# An antibody against a helical face of a 14-3-3 protein

Our surface lay on a eukaryotic 14-3-3 domain-containing protein: a patch of helices and adjoining loops, where hydrophobic side chains sat among charged and polar ones. The binder was an antibody Fv. All structures and outcomes here were predicted by computation, and none was checked in the laboratory.

Target sequence: MKMKGDYFRYMAEIATGDSRNAVIDKSQSAYQEATDMAKEKMHPTNPTRLGLALNFSVFFYEILNTPEKACQLAKQAFDDAIAELDSLTEETYKDSTLIMQLLRDNITLWASDSSIEEHESNAEQQQAQP

Starting design: VH: QVQLVQSGAEVKKPGASVKVSCKASGYTFTLYIIHWVRQAPGQGLEWMGYIFIYLDGIKYAQNFQDRVTMTRDTSISTAYMELSRLRSDDTAVYYCARFKLYIGPEENDEYWGQGTTVTVSS VL: DIVMSQSPSSLSASVGDRVTITCKSSQSLQFGNYPVYLLAWYQQKPGKSPKLLIYWASRRESGVPDRFSGSGSGTDFTLTISSLQPEDFATYYCQQDSRLYTFGQGTKLEIK

The two are predicted to dock like this:
């Protein structure tokens, strides 16, 4: 049941390392393996699966600078979860629906930035918020 | 249009019970959560608990856990809150509410019933 | 249980004034490691049901005038009304939904 969460910590450590491309490739492979495992073993509304999709989409956006892929991955996770809302449980419904809202918020923000502010939004995005 | 319509005012003696109803319309009742909140005269809002209609999930606030029972009847889209062993300080307006969902199957806005006044007097 | 403390308990102000109401929680309201704080602000007018104004500390509910704004993080939160209108006479409550639900004790706003 352990997702590849150690790759998230490895990613943070490697922000200071020497071989960034190799670390980025390892991080992307770890995210992909975790995603494949989550799709096999967890419902689309599982908050761990949703949180993984959120973090992976942010990796595409912030580290790989590929906003179209980031949006695609986030949207697919969101749409899959919407289709199976009946799988929510009392234990997870609040966390799951909150993460789904975060996915939707990012999709909206990223689509707006990529279509309207392509030339200047990179500078503002890098300076703006936490 | 979404509505939550509550039962009428009640006057009770100490030691009795009261059961307040909340009839929902304008949305798919079983997909949402109903909360109960009360407000004593001149005082603030106090959360009592919720019932997750479809999933049969119930949570009560600590203060009410041994006196409150929340139920529902999905055939008539109605939620109930029953408070037992009433005391004079249970005099309050009792609200049902459908709190905002972050994401829901239809729409996610928040709605409140009109309130039910319960007076407990000797 | 998370305790919510509001201040002030009441205040009087004139139409056009800027008003600030604060809310403190006994524990952080941050959702996981996300920059989301599970705090809402409600308005209640006499004889009426409460109305949601702000959720997640800073997001304005649909239909709420933009003179209402929320800010804060962690345990300290603020509701600001930038230019009071006559219809803003009401009591305001903060509410946490990080661990079940708790309302603050309320702040009564009177307009002179």
């Amino acid at each position: 049941m352990k997702m590849k969460g150690d790759y998230f910590r490895y990613m943070a450590e490697i922000a200071t390392g020497d071989s960034r491309n190799a670390v980025i490739d390892k991080s992307q492979s770890a995210y992909q393996e975790a995603t494949d495992m989550a799709k096999e073993k967890m419902h689309p509304t599982n908050p761990t699966r949703l949180g993984l999709a959120l973090n992976f989409s942010v990796f595409f956006y912030e580290i790989l600078n590929t906003p179209e892929k980031a949006c695609q991955l986030a949207k697919q996770a969101f749409d899959d979860a919407i289709a199976e809302l009946d799988s929510l449980t009392e234990e997870t419904y609040k966390d799951s629906t909150l993460i789904m809202q975060l996915l939707r918020d990012n999709i909206t923000l990223w689509a707006s930035d990529s279509s309207i502010e392509e030339h200047e939004s990179n500078a503002e995005q890098q300076q703006a918020q936490p | 249009q979404v509505q939550l319509v509550q039962s009428g005012a009640e006057v009770k003696k100490p030691g009795a019970s009261v059961k307040v109803s909340c009839k929902a319309s304008g949305y798919t009742f079983t997909l949402y959560i109903i909360h109960w909140v009360r407000q004593a005269p001149g005082q603030g809002l106090e959360w009592m608990g919720y019932i997750f209609i479809y999933l049969d999930g119930i949570k009560y606030a600590q203060n009410f856990q041994d006196r409150v029972t929340m139920t529902r009847d999905t055939s008539i889209s109605t939620a109930y809150m029953e408070l037992s062993r009433l005391r004079s300080d249970d005099t309050a307006v009792y609200y049902c509410a459908r709190f905002k969902l972050y994401i829901g199957p239809e729409e996610n806005d928040e709605y409140w019933g009109q309130g039910t006044t319960v007076t407990v007097s000797s | 249980d998370i305790v919510m403390s509001q201040s002030p308990s009441s205040l009087s102000a004139s139409v056009g004034d800027r008003v600030t109401i604060t809310c403190k929680s006994s524990q952080s309201l941050q959702f996981g490691n996300y920059p989301v704080y599970l705090l809402a602000w409600y308005q209640q007018k006499p004889g009426k049901s409460p109305k949601l104004l702000i959720y997640w500390a800073s997001r304005r509910e649909s239909g709420v005038p933009d003179r209402f704004s929320g800010s804060g993080s962690g345990t300290d939160f603020t509701l600001t009304i930038s230019s009071l209108q006559p219809e803003d006479f009401a009591t305001y409550y903060c509410q946490q939904d990080s661990r079940l639900y708790t309302f603050g004790q309320g702040t009564k706003l009177e307009i002179k």

Numbering runs sequentially along each chain, not by an antibody scheme. Antibody residues are marked VH or VL, and all others belong to the target.

## The antibody's binding loops

The first mutant combined VH P105T in CDR-H3 with VL F31I in CDR-L1, and it was expected to reduce affinity. Neither it nor the starting design could be placed reliably on the target, so contacts offered no explanation. The starting design stayed.

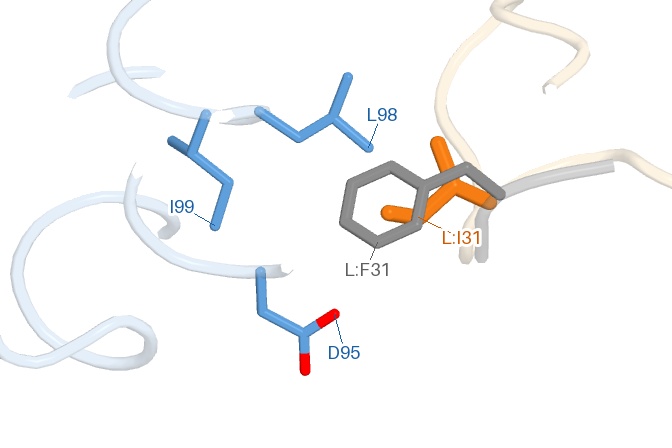
VL F31I, with the old side chain gray, the new one orange, and target Asp95, Leu98 and Ile99 blue. Dashes in these pictures mark polar contacts in a single prediction; the discussion ignores those that don't recur across predictions.

With VH L55K, in CDR-H2, the modelled interface improved greatly. The antibody now took a defined position, with VH Lys55 hydrogen-bonded to the backbone of Asp86. Lysine can donate a bond to an exposed carbonyl near a helix end, which leucine's side chain cannot, and this probably helped anchor the loop. This became the best design so far.

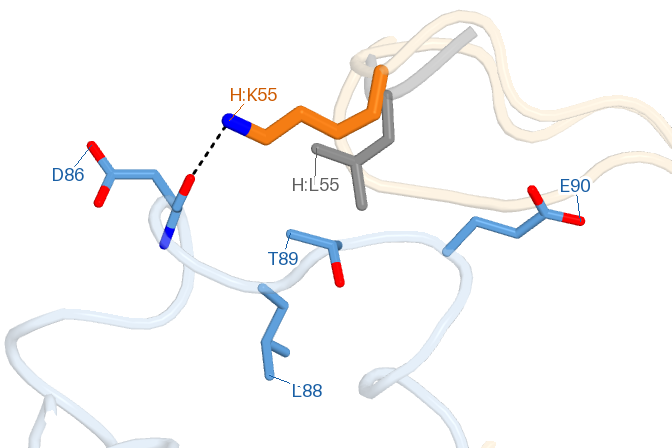
VH L55K beside target Asp86, Leu88, Thr89 and Glu90.

## Around target Glu90 and Tyr93

On that background came VH T30P in CDR-H1, with VH F99E and D109G in CDR-H3. Together they were expected to enhance affinity. None of the old residues had held a steady contact. Now VH Pro30 grazed Leu85 and Asp86, VH Glu99 brushed Tyr93, and VH Gly109 stayed clear. Nearby, VH Phe29 settled against Leu85, and VH Leu31 against Leu88 and Tyr93. Better seating of CDR-H1 may have been the reason, though no single replacement could be credited. All three were carried forward.

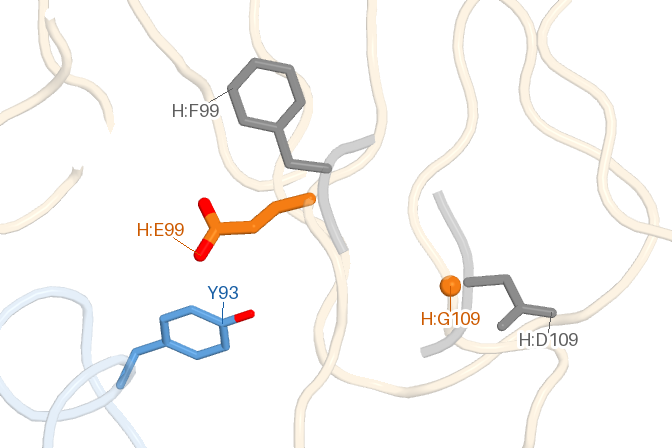
VH F99E and D109G, shown with target Tyr93.

VH D56P, in CDR-H2, left the modelled interface essentially unchanged. The aspartate's glancing contact with Glu90 disappeared and VH Leu31 left Leu88, while VH Tyr102 gained a backbone hydrogen bond to Arg104. The aspartate apparently contributed little, and the replacement was not kept.

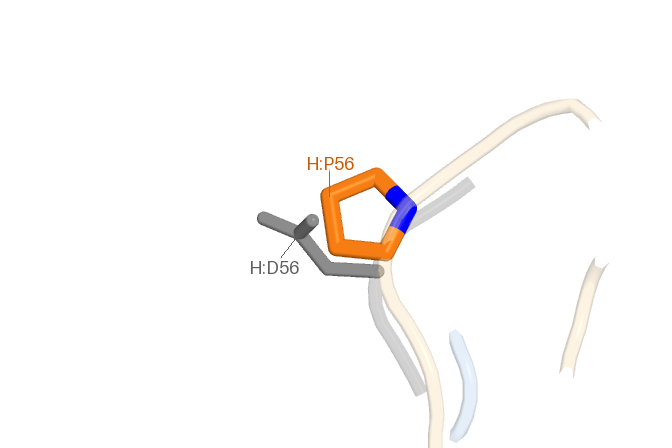
VH D56P, with no target residue near enough to be drawn.

## The hydrophobic patch at target Met100 and its neighbours

Pairing VH I103L in CDR-H3 with VL R60L in CDR-L2 made the modelled interface deteriorate. VH Ile103 had rested against Leu85, Thr97 and Met100, with a backbone hydrogen bond to Arg104. Leucine retained only Thr97 and Met100. VL position 60 had no steady contact either way, so the losses in CDR-H3 were a plausible cause, though not an isolated one. Both replacements were dropped.

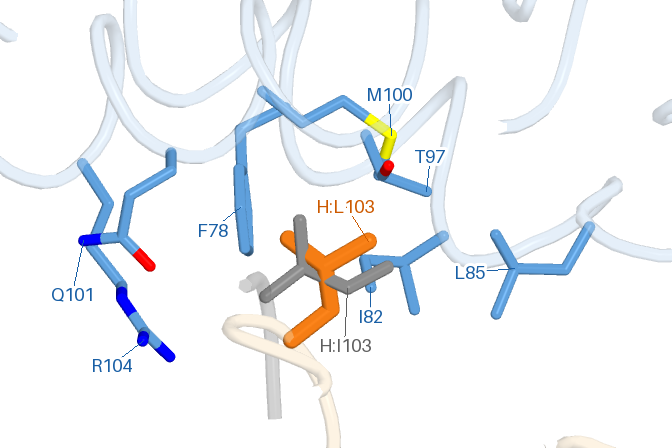
VH I103L among target Leu85, Thr97, Met100 and Arg104.

VH I103L appeared again, with VH E106P in the same loop and VL R99S in CDR-L3, in a mutant expected to reduce affinity. The leucine reached Phe78, but again lacked the Leu85 contact and the bond to Arg104. The other two positions stayed off the target, although they could have altered loop shape. The best design so far stood.

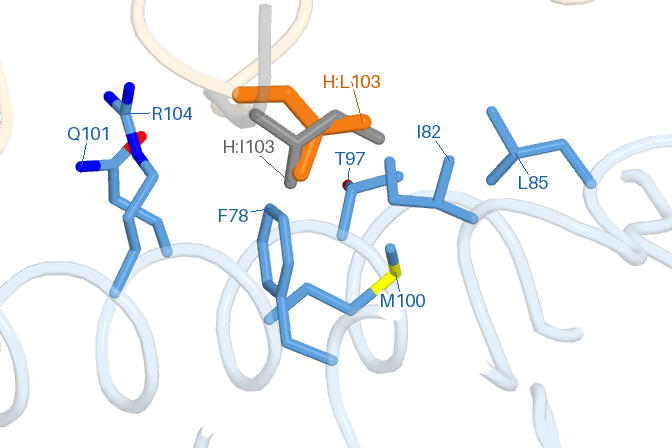
VH I103L with target Phe78, Thr97, Met100 and Arg104.

After VH F52L alone, in CDR-H2, the modelled interface deteriorated. Phenylalanine had spanned Glu90 and Tyr93, whereas leucine reached only Tyr93. Lys94 gained a salt bridge from VH Glu99 and a contact from VL Asp97, but these evidently did not make up for the broad aromatic ring. Phenylalanine stayed.

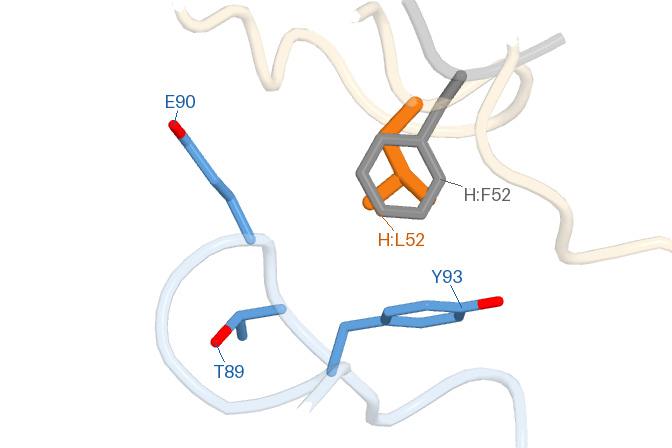
VH F52L next to target Thr89, Glu90 and Tyr93.

## Where VH and VL met over target Leu98

The next mutant carried VH Y102N and G104P in CDR-H3, plus VL F31V. It was expected to reduce affinity and was set aside. VH Tyr102 had covered Leu98 and Gln101; asparagine hydrogen-bonded to Gln101 but gave up Leu98. VH Pro104 leaned on Phe78 and Arg104, where glycine had only skimmed Arg104. VL Phe31 had stretched across Asp95, Leu98 and Ile99, but valine touched Leu98 alone, and VL Leu38 lost that residue. Thinner hydrophobic cover around Leu98 may have outweighed the gains.

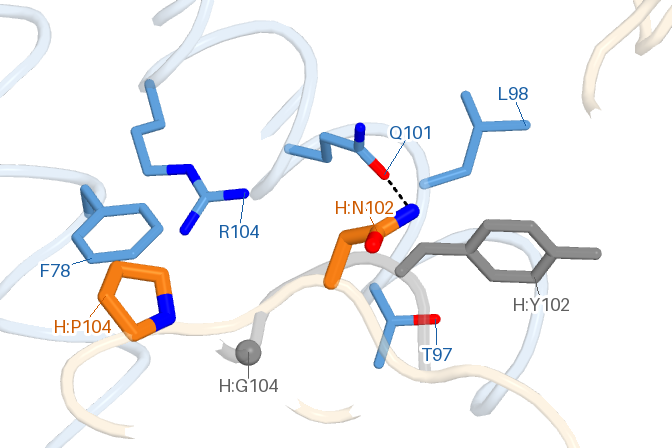
VH Y102N and G104P with target Phe78, Leu98, Gln101 and Arg104.

VL L38F, in CDR-L1, caused the modelled interface to deteriorate. The ring kept leucine's contact with Leu98 and added Lys94, but VH Tyr102 came off Leu98. Perhaps the extra bulk disturbed a site shared by both chains. Leucine was retained.

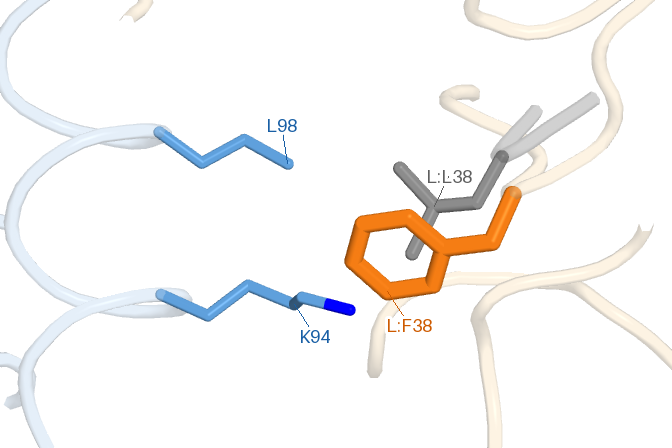
VL L38F beside target Lys94 and Leu98.

## The helix end at target Leu85

Together, VH Y54K in CDR-H2 and VH I103L were expected to reduce affinity. Unlike the uninvolved tyrosine, the lysine hydrogen-bonded to the backbones of Asp86 and Leu88. However, VH Leu103 traded Thr97 and the Arg104 bond for Phe78 and Ile82, and VH Phe29 and VH Leu31 lost their packing. The new contacts seemed to come at the expense of established ones, and the pair was discarded.

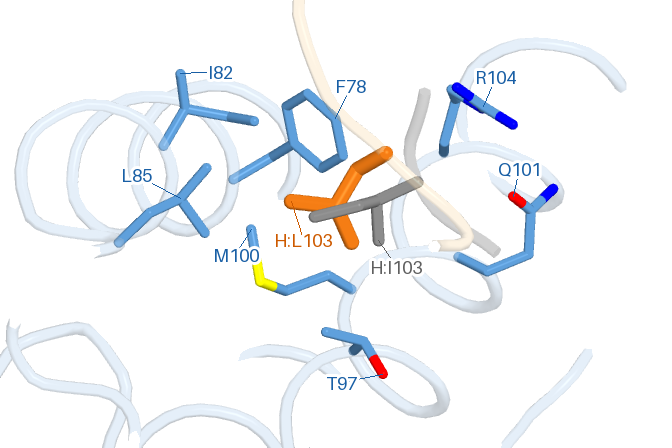
VH I103L with target Phe78, Ile82, Leu85 and Met100.

When VH F29Y and P30Y in CDR-H1 joined VH G57N in CDR-H2, the modelled interface deteriorated. VH Tyr30 met Leu85 and VH Asn57 met Glu90, both more fully than their predecessors, but VH Tyr29 lost phenylalanine's hold on Leu85. The added hydroxyl may have suited that hydrophobic spot poorly, or the loop may have missed proline's stiffness. None was kept.

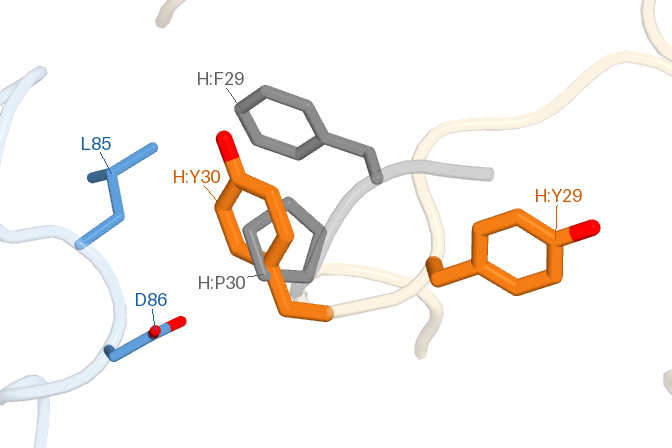
VH P30Y and F29Y near target Leu85 and Asp86.

## CDR-H3 along target Thr97 to Arg104

VH I33L in CDR-H1, combined with VH I103W, was expected to reduce affinity. VH position 33 touched Tyr93 as before. Tryptophan spread over Phe78, Ile82, Thr97, Met100 and Arg104, but it left Leu85, and its backbone bonded to Gln101 instead of Arg104. The large ring may have shifted the loop. This mutant was dropped.

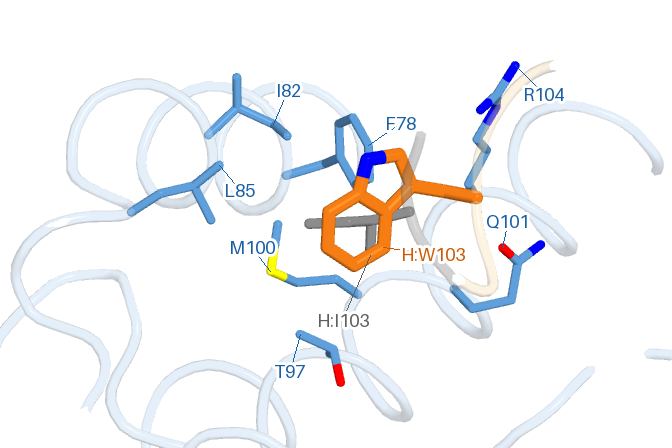
VH I103W among target Phe78, Ile82, Met100, Gln101 and Arg104.

With VH I103T by itself, the modelled interface deteriorated. Threonine kept Thr97 and Met100 but lost Leu85 and the backbone bond to Arg104. It branches like isoleucine, yet is smaller and polar, which probably suited this greasy patch less well. The best design so far was unchanged.

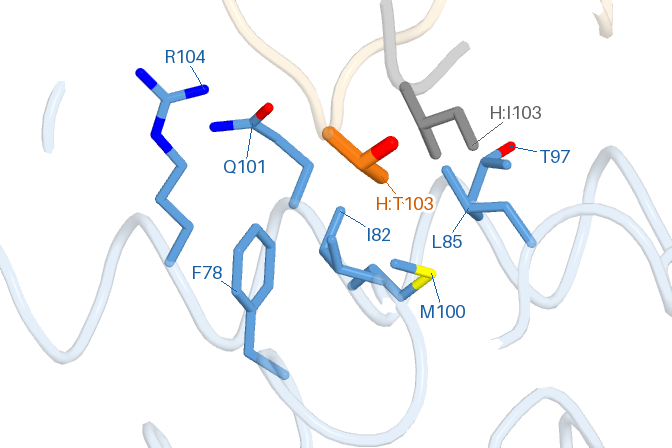
VH I103T with target Leu85, Thr97, Met100 and Arg104.

Next door, VH Y102T was expected to leave affinity about the same. Tyrosine's packing against Leu98 and Gln101 gave way to a backbone hydrogen bond to Arg104, while VH Phe29 left Leu85 and VL Leu38 left Leu98. The bond may have offset the lost packing. The replacement was not adopted.

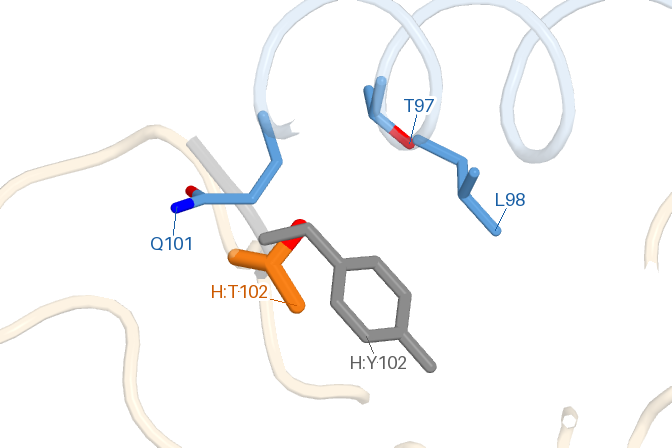
VH Y102T beside target Thr97, Leu98 and Gln101.

Then VH Y32Q in CDR-H1 came with VH I103L, and the modelled interface improved. VH position 32 had no steady contact before or after. VH Leu103 lay against Phe78, Thr97, Met100 and Gln101, and this time kept the backbone bond to Arg104. VH Phe29 gained Ile82, VH Tyr50 gained Tyr93, and VH Lys55 pressed against Asp86, although VH Leu31 lost its packing and VH Tyr102 left Leu98. Since leucine had appeared in three poorer mutants, glutamine may have helped indirectly by letting the loops resettle, but neither replacement was tried alone. Both were kept.

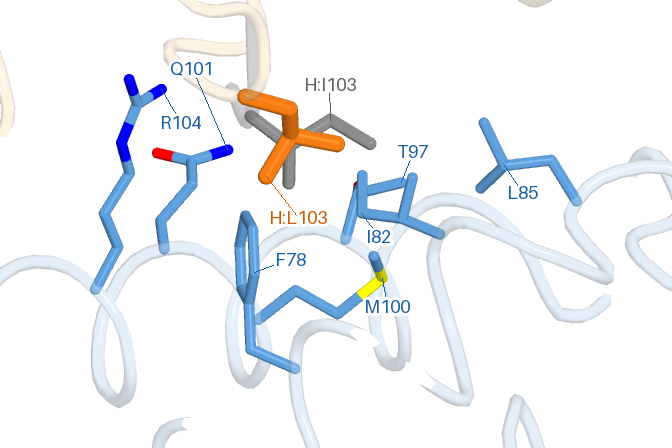
VH I103L with target Phe78, Thr97, Met100, Gln101 and Arg104.

## What this surface asked of a binder

That mutant was the best overall, carrying VH T30P, Y32Q, L55K, F99E, I103L and D109G. Its modelled interface was greatly improved over the start, though predicted with only moderate confidence.

Final design: VH: QVQLVQSGAEVKKPGASVKVSCKASGYTFPLQIIHWVRQAPGQGLEWMGYIFIYKDGIKYAQNFQDRVTMTRDTSISTAYMELSRLRSDDTAVYYCAREKLYLGPEENGEYWGQGTTVTVSS VL: DIVMSQSPSSLSASVGDRVTITCKSSQSLQFGNYPVYLLAWYQQKPGKSPKLLIYWASRRESGVPDRFSGSGSGTDFTLTISSLQPEDFATYYCQQDSRLYTFGQGTKLEIK

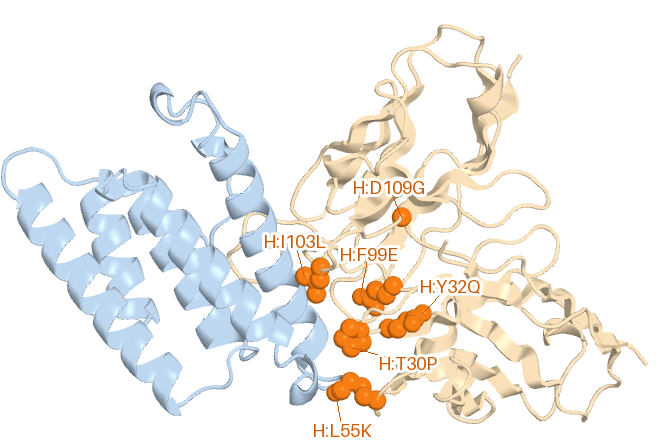
The whole complex, with the target pale blue, the antibody pale orange, and side chains that differ from the start as orange spheres.

The predictions favored a medium-sized aliphatic residue at VH 103, against Thr97 and Met100, with its backbone bonded to Arg104. Every mutant that lost this bond fared worse. They also favored lysine at VH 55 for the backbone of Asp86 and Leu88, the clearest single gain, and an aromatic ring at VH 52 across Glu90 and Tyr93.

Other preferences rested mainly on the final model. VH Phe29 covered Ile82 and Leu85, while VL Phe31, Tyr34, Val36, Leu38 and Trp56 formed a hydrophobic lid over target Leu98, Ile99 and Leu102. Charges were paired around it: VH Glu99 and VL Asp97 with target Lys94, and VL Arg59 with target Asp105.

The predictions argued against threonine at VH 103, leucine at VH 52 and phenylalanine at VL 38. Less certainly, because they came in combinations, they disfavored tryptophan at VH 103, tyrosine at VH 29 and smaller side chains at VL 31.